Antibody Fv design against a fungal stress-response A/B barrel protein

The target was a stress-response A/B barrel domain-containing protein from Pleosporomycetidae. The antibody's site covered a helical stretch with exposed lysines and the adjoining loop, rich in glycine and proline.

Target sequence: MPQIQRLTLFKIPDAADLDQALAAYAKLEANNQKDGKPYILQMKAYKLHEDERSQGYTLAARTVFASLDDMKYYDNDCPAHGELKATVKPLIKGGPPLVLYMDF

Starting design: VH: QVQLQQSGPELVKPGASVKISCKASGYTSTSYFMNWVKQRPGQGLEWIGRIFLLNGGTNYSEKFKGKATLTADKSSSTAYMHLSSLTSVDSAVYFCARENLAMSWFDVMDYWGQGTSVTVSS VL: DILLTQSPAILSVSPGERVSLSCRASQSVYTDLHWYQQRTNGSPRPLIKYASTLVSGIPSRFSGSGSGTDFTLNINSVESEDIADYFCQQDYGYVDTFGAGTKLELK

The predicted pose of the binder on its target:
């Protein structure tokens, strides 16, 4: 039963907005719960270096889950992730974030 | 079944305030934005703002800052819009409309309330 | 704010006609443009999301195309129930905006 690694890439062009998004991920780390326990195995968000090959992405978030079921909970039911989405959505320009996940 | 039920019509005098409500049922309201949209008679739609019911976070159209204030009561799944210092240009139908944040960060306003008519008369 | 310009303002049609409604954005919104229908005395409902994706439950005679600044809603064969106002809306910017609408009416 493989763990799931997930990368979420954002186009957030304003520097102050990037700091706000990083703070939102710190809150997610502190507050994520499933059945009263933290369930996200690893998480960190990173400002990206400027490079034309990055196609305008400026922030990357890495999250690791024990299973696809935990990632489904993260997307659909996790209140802490819902708060992160509400905070970060207005900061994004150029379309939705890119979400990639794989066995880990 | 998703349903957004808005409060009834308001007839008010210039300078007054009004608070209209939008009660959500048939889904988990903490996973959605509630948007508010204005429509004057015979006119198009104007977006006022949105509120995230889980934490009360808001953002507003610049035109409506100082005019509209969005609040929510998570326990009753109800969103509210307060309109202040009413004048004739505020006479309109006001809609609430939900926006899903679950699997998609950017989606449409898929379910709309029936609208609340506000009439400002001298 | 991103201005959306819809044309024509009013379009008169006979049943069975093919129609195209235009929406132009004042700057690129990529594909973050949506179409809504509002019948007389009704609430708006979504038809097309992300320029070209048909919303579940909407008849296949509706379709959308475009990206960047120029977008089109098509109705392949107009039916009497399609008589309504049609609005485009963008959510690319920090704030949402709507176009002024196109009124579709019978000849």
């Amino acid at each position: 039963m493989p763990q799931i690694q997930r990368l979420t890439l954002f186009k957030i062009p304003d520097a102050a907005d990037l700091d706000q998004a990083l703070a939102a991920y710190a809150k997610l780390e502190a507050n994520n719960q499933k059945d009263g326990k933290p369930y996200i195995l690893q998480m960190k968000a990173y400002k990206l270096h400027e490079d034309e090959r990055s196609q305008g992405y400026t922030l990357a978030a890495r999250t690791v889950f024990a299973s696809l079921d935990d990632m489904k909970y993260y997307d659909n039911d996790c209140p802490a992730h819902g708060e992160l989405k509400a905070t970060v959505k207005p900061l994004i320009k150029g379309g939705p974030p890119l979400v990639l996940y794989m066995d880990f | 079944q998703v349903q957004l039920q808005q409060s009834g019509p308001e007839l008010v005098k210039p300078g007054a305030s009004v608070k209209i409500s939008c009660k959500a049922s048939g889904y988990t309201s903490t996973s959605y934005f509630m948007n508010w949209v204005k429509q004057r008679p015979g006119q198009g739609l104007e977006w006022i703002g949105r509120i995230f019911l889980l934490n009360g976070g808001t953002n507003y159209s610049e035109k409506f800052k100082g005019k509209a204030t969005l609040t929510a009561d998570k326990s009753s799944s109800t969103a509210y819009m307060h309109l202040s210092s009413l004048t004739s240009v505020d006479s309109a139908v006001y809609f609430c409309a939900r926006e899903n944040l679950a699997m998609s960060w950017f989606d449409v306003m898929d379910y709309w309330g029936q609208g609340t008519s506000v009439t400002v008369s001298s | 704010d991103i201005l959306l310009t819809q044309s024509p303002a009013i379009l008169s049609v006979s049943p069975g006609e093919r129609v195209s409604l235009s929406c132009r954005a004042s700057q690129s919104v990529y594909t973050d443009l949506h179409w809504y229908q509002q019948r007389t005395n009704g609430s708006p409902r979504p038809l097309i999301k992300y320029a070209s994706t048909l919303v579940s439950g909407i008849p296949s005679r509706f379709s959308g195309s475009g990206s960047g600044t120029d977008f089109t809603l098509n109705i392949n064969s107009v039916e009497s129930e399609d008589i309504a106002d049609y609005f485009c809306q963008q959510d690319y910017g920090y704030v949402d905006t709507f176009g002024a609408g196109t009124k579709l009416e019978l000849k």

All structures and effects on binding were computed, and none was tested by experiment. Numbering is sequential along each chain. Antibody residues carry a VH or VL label, and unlabeled residues belong to the target.

At the start, VH lay along the helical stretch, with VH E99 forming a salt bridge to K89 and VH W105 and VH F106 reaching toward the loop. VL tyrosines met P90, K93 and G94.

Step 1 changed VH F to Y at position 33, G to Y at 57 and M to E at 103, plus VL T to S at 31. Predicted affinity increased. VH Y33 gave up contact with K89 but hydrogen-bonded to the A86 backbone, while VH Y57 reached A86 and T87, which glycine had not. VH E103 only grazed D75, where methionine had rested, and VL 31 stayed out of contact. The tyrosines plausibly supplied the gain, though neither was tested alone. This became the working design.

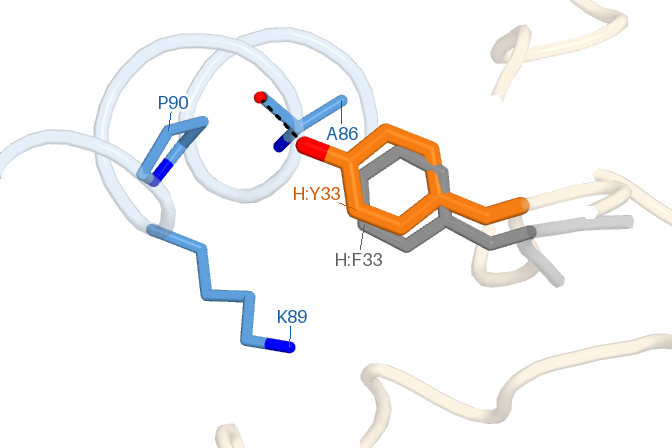
VH F to Y at position 33 is shown with target A86, K89 and P90, the old side chain in gray, the new in orange and the target in blue. Dashes in these pictures mark polar contacts in a single prediction; the text goes by what most predictions agree on, which may be fewer bonds.

Step 2 changed VH F to Y at position 52 and L to Y at 101, and predicted affinity fell sharply. VH F52 had covered G82, E83 and A86, while VH L101 lay against K85, A86 and K89. The variant could not be placed reliably, so crowding against the helix is only a guess. Neither mutation was kept.

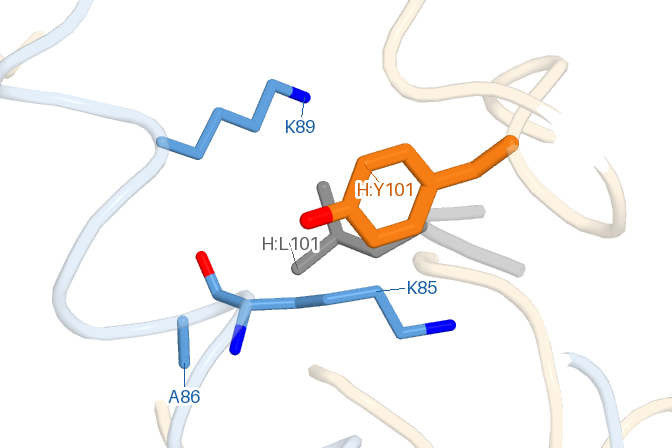
VH L to Y at position 101 is shown with target K85, A86 and K89.

Step 3 combined VH Y to F at position 33 and N to W at 55 with VL Y to N at 30 and D to P at 91. The set was expected to hurt and was dropped. It removed the hydrogen bonds from VH Y33 to A86 and VH N55 to E83, along with the VL D91 salt bridge to K89. VL N30 also covered G94 less well than tyrosine. Any of these losses could have contributed.

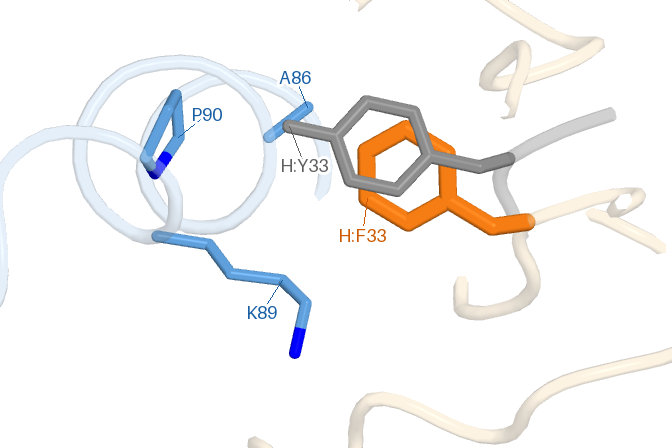
VH Y to F at position 33 appears beside target A86, K89 and P90.

Step 4, VH N to M at position 55 with VL Y to H at 30, decreased predicted affinity. Histidine still met G94, but methionine replaced the hydrogen bond to E83 with simple packing, probably a poorer match for a carboxylate. The VL D91 salt bridge also disappeared. The working design stood.

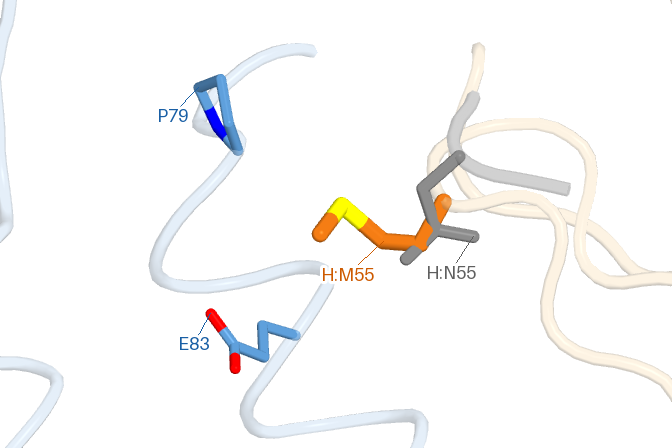
VH N to M at position 55 is shown near target P79 and E83, with the old binder laid onto the new pose.

Step 5 changed VH Y to F at position 33 and E to L at 103, which was expected to hurt. Leucine settled against D75, but phenylalanine lacked the hydroxyl for bonding to A86, and packing elsewhere on P79, E83 and K89 was lost. The new contact apparently did not compensate, and the pair was discarded.

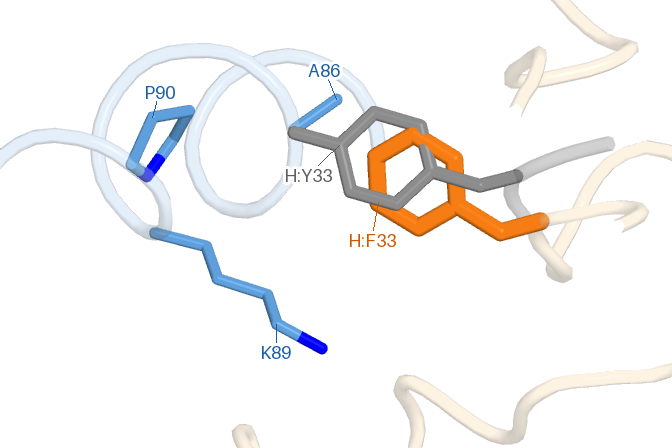
Target A86, K89 and P90 are drawn around VH Y to F at position 33.

Step 6 changed VH W to S at position 105 and VL Y to I at 92. Predicted affinity increased greatly, and both were carried forward. The tryptophan had touched F10, L84, K85, V88, K89, I92 and P97, whereas serine made no lasting contact. VL I92 lost G94 but kept the backbone hydrogen bond to K93. The pose shifted: VH A102 lost its bond to K85, while VH T28 bonded to D77, VL S31 bonded to the G94 backbone and VL Y30 reached K93. Shedding bulk may have allowed a better overall fit, although the two mutations were not separated.

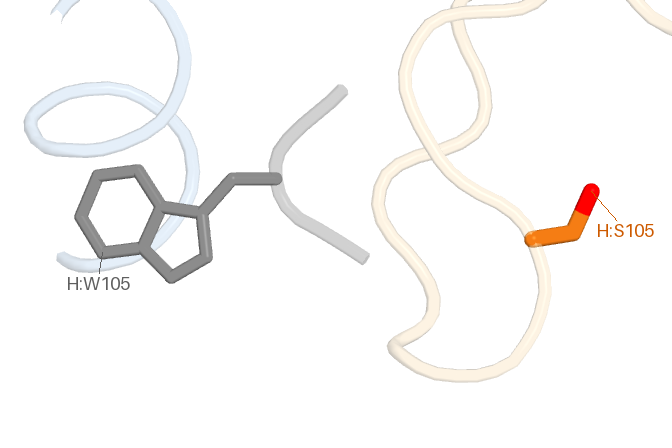
VH W to S at position 105 is shown with the old binder laid onto the new pose and no target residue near enough to draw.

Step 7, VL Y to M at position 50 and I to D at 92, lowered predicted affinity steeply and was not kept. Aspartate gained a salt bridge to K93 but lost the backbone bond. Methionine only brushed P96, where tyrosine had covered G95 and P96, and VL S31 and VL D32 lost their bonds to the loop glycines. A new charge pair seemed a poor trade for that hold on the loop.

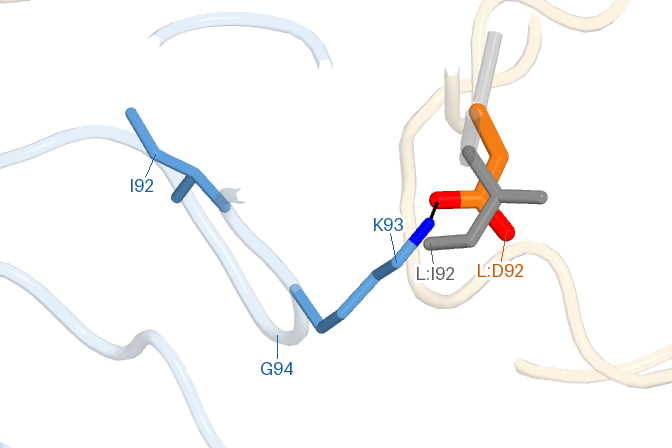
VL I to D at position 92 appears with target I92, K93 and G94.

Step 8 changed VH E to N at position 103 and F to P at 106, with VL Y to S at 30 and Y to F at 50. This was expected to hurt badly. VH N103 bonded to N76 and VL F50 preserved the ring's contacts, but VH P106 left P97, and VL S30 lost K93 and scarcely reached G94. Lost aromatic cover on the loop was a likely cause. The set was dropped.

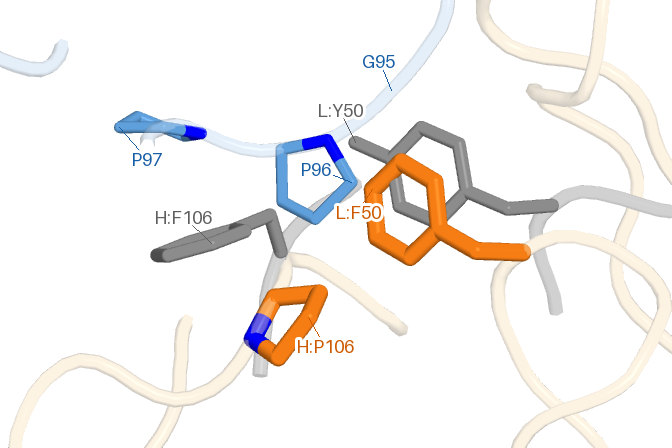
VH F to P at position 106 and VL Y to F at 50 are shown with target G95, P96 and P97.

Step 9 paired VH E to P at position 99 with VL S to N at 31. Predicted affinity decreased greatly, and neither was retained. The original residues had supplied a salt bridge to K89 and a bond to the G94 backbone, respectively. No dependable pose emerged, but proline cannot pair with lysine's charge and might also have distorted CDR-H3.

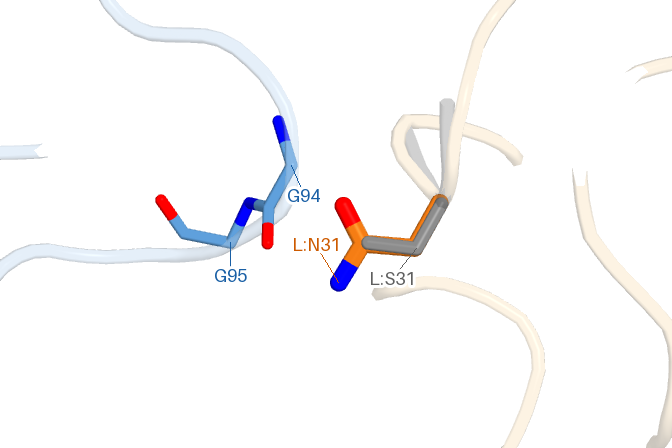
VL S to N at position 31 is shown near target G94 and G95, with the variant laid onto the earlier pose.

Step 10 changed VH Y to F at position 33 and Y to D at 57, plus VL I to N at 92 and Y to F at 94. Predicted affinity was essentially unchanged. VH F33 traded the A86 hydrogen bond for contact with K89, and VH 57 was disengaged both before and after. VL N92 still bonded to K93, and VL F94 still covered P90. These exchanges appeared tolerable together, but the working design stayed as it was.

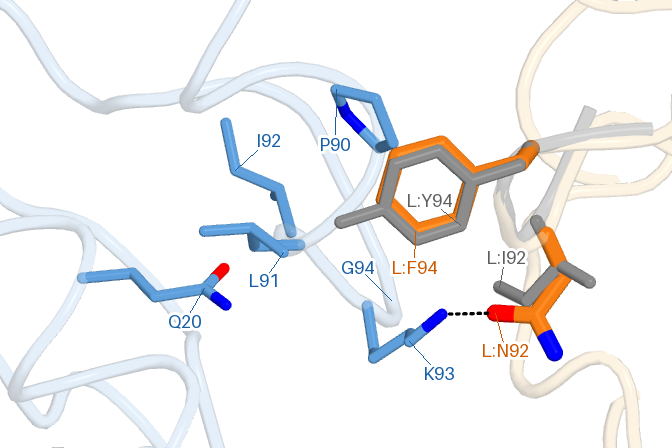
VL I to N at position 92 and Y to F at 94 appear with target residues including P90, K93 and G94.

Step 11 combined VH Y to F at position 33 and E to M at 103 with VL D to N at 32 and I to Y at 92. A large decrease in predicted affinity followed, and the set was discarded. VL D32 had bonded to the G94 and G95 backbone, where a carboxylate may be a better acceptor than an amide. The modeled complex was too uncertain to support that explanation over others.

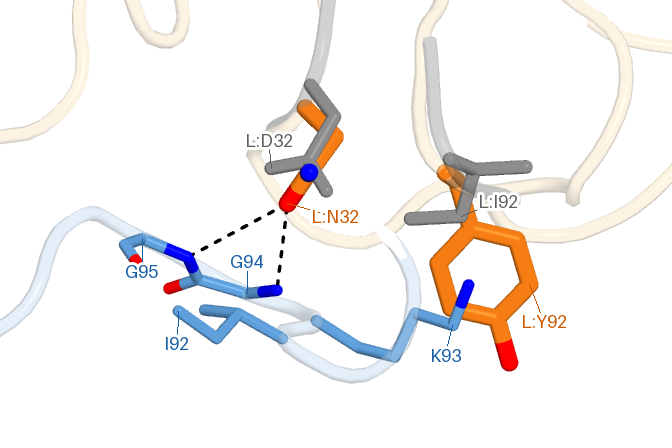
VL D to N at position 32 and I to Y at 92 are drawn with target I92 through G95.

Step 12, VH D to S at position 107 with VL D to Y at 32, was expected to hurt considerably. Serine contacted K89, and tyrosine bonded to the backbone at I92 and G95 instead of G94 and G95. CDR-H1 gained bonds to N76, D77 and C78, but VL S31 released G94 and VH Y33 lost its bond to A86. Losing the G94 bonds may have outweighed the gains. Neither mutation was kept.

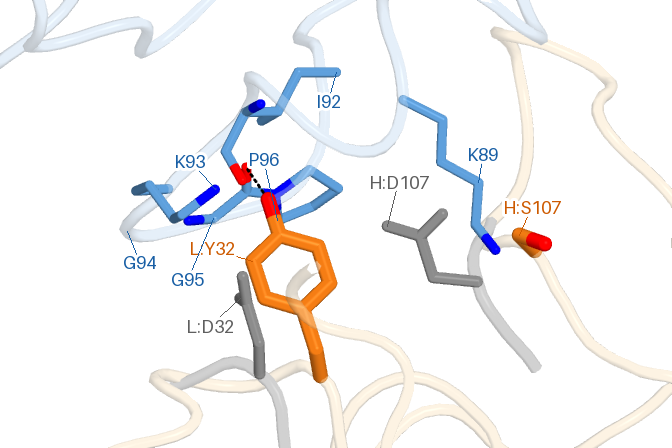
VL D to Y at position 32 and VH D to S at 107 appear with target K89 and I92 through P96.

Step 13 changed VH Y to M at position 33 and L to N at 54, with VL I to Y at 92 and G to F at 93. Predicted affinity dropped sharply. VH M33 lost the A86 hydrogen bond and VH N54 left P79, while the VL rings added no new partners. Despite new bonds elsewhere, VH L101 lost its bond to K85 and VH F106 left P97, suggesting widespread disturbance. The variant was set aside.

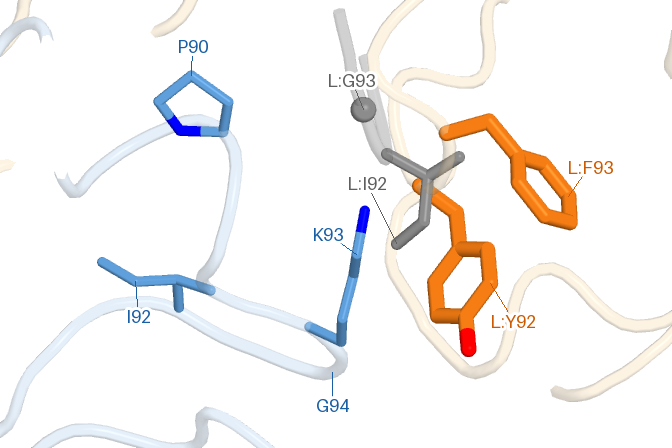
VL I to Y at position 92 and G to F at 93 are shown with target P90, I92, K93 and G94.

Step 14 changed VH Y to F at position 32, L to W at 54 and L to I at 101, plus VL Y to N at 50. The combination was expected to hurt greatly and was dropped. VH W54 still met P79, but VH F32 lost a marginal contact with N76, VH I101 no longer reached K89, and VL N50 left G95 and P96. As in step 7, removing the VL 50 ring may have been costly.

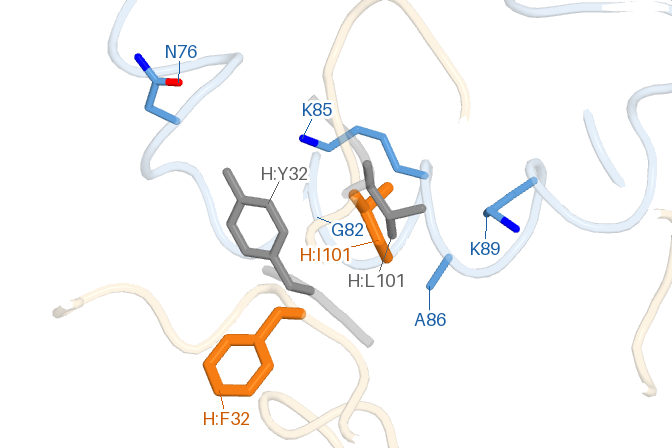
VH L to I at position 101 and Y to F at 32 appear with target N76, G82, K85, A86 and K89.

Step 15 changed VL I to E at position 92 and G to W at 93, and predicted affinity decreased steeply. Isoleucine had lain against K93, with glycine just within reach of P90 and K93. Tryptophan might not fit there, but without a trustworthy pose the cause remained open. The working design was retained.

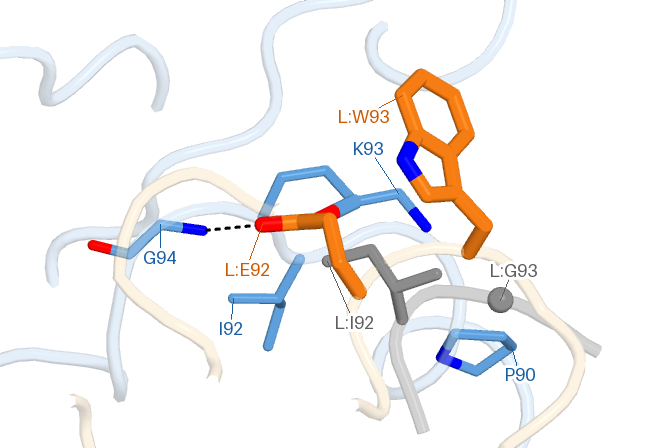
VL I to E at position 92 and G to W at 93 are drawn with target P90, I92, K93 and G94.

Step 16, VH L to I at position 54 and D to W at 107, was expected to help and was adopted. Isoleucine kept P79 and added G82. Where aspartate had only skimmed K89, tryptophan lay against K89, I92 and P97, part of the surface once covered by VH W105. VH S29 and VH S31 gained bonds to N76 and K85, while VH T28 lost D77 and VH Y33 lost A86. Better nonpolar packing was a plausible cause, with neither mutation isolated.

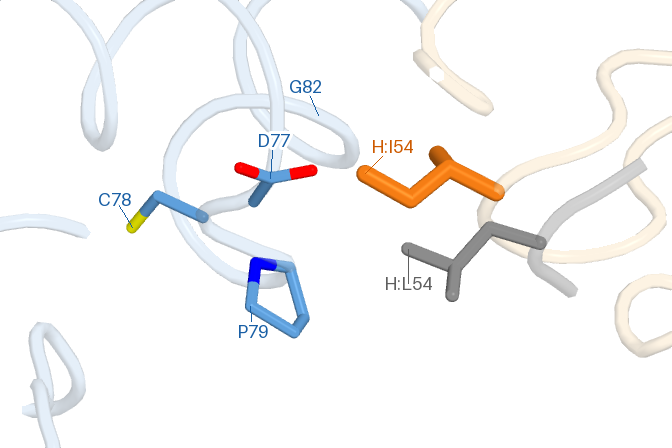
VH L to I at position 54 is shown near target D77, C78, P79 and G82, with the old binder laid onto the new pose.

The step 16 design was the best overall, with a confidently modeled interface and predicted affinity far above the start. Its new residues were Y33, I54, Y57, E103, S105 and W107 in VH, and S31 and I92 in VL.

Final design: VH: QVQLQQSGPELVKPGASVKISCKASGYTSTSYYMNWVKQRPGQGLEWIGRIFLINGYTNYSEKFKGKATLTADKSSSTAYMHLSSLTSVDSAVYFCARENLAESSFWVMDYWGQGTSVTVSS VL: DILLTQSPAILSVSPGERVSLSCRASQSVYSDLHWYQQRTNGSPRPLIKYASTLVSGIPSRFSGSGSGTDFTLNINSVESEDIADYFCQQDIGYVDTFGAGTKLELK

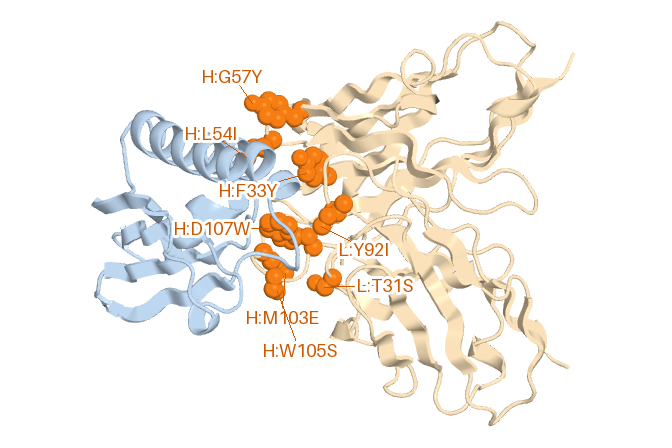
The final complex is shown with the target in pale blue, the binder in pale orange and side chains that differ from the start as orange spheres.

Along the helical stretch, the predictions favored acids at VH 99 and VL 91 to pair with K89, leucine at VH 101 against K85 and K89, and nonpolar side chains at VH 52 and VH 54 over P79, G82 and A86. E83 appeared to suit a hydrogen-bond partner, finally VH Y57. On the loop side, they favored VL S31 and VL D32 bonding to the glycine backbone, isoleucine or possibly asparagine at VL 92 beside K93, and aromatic rings at VL 30, VL 50, VL 94, VH 106 and VH 107, together with a small residue at VH 105.

The predictions disfavored proline in place of the K89 partners, loss of the rings over the loop, acids at VL 92, bulk at VL 93 and replacement of VL D32. Every step combined mutations, so these preferences for individual positions remain inferences.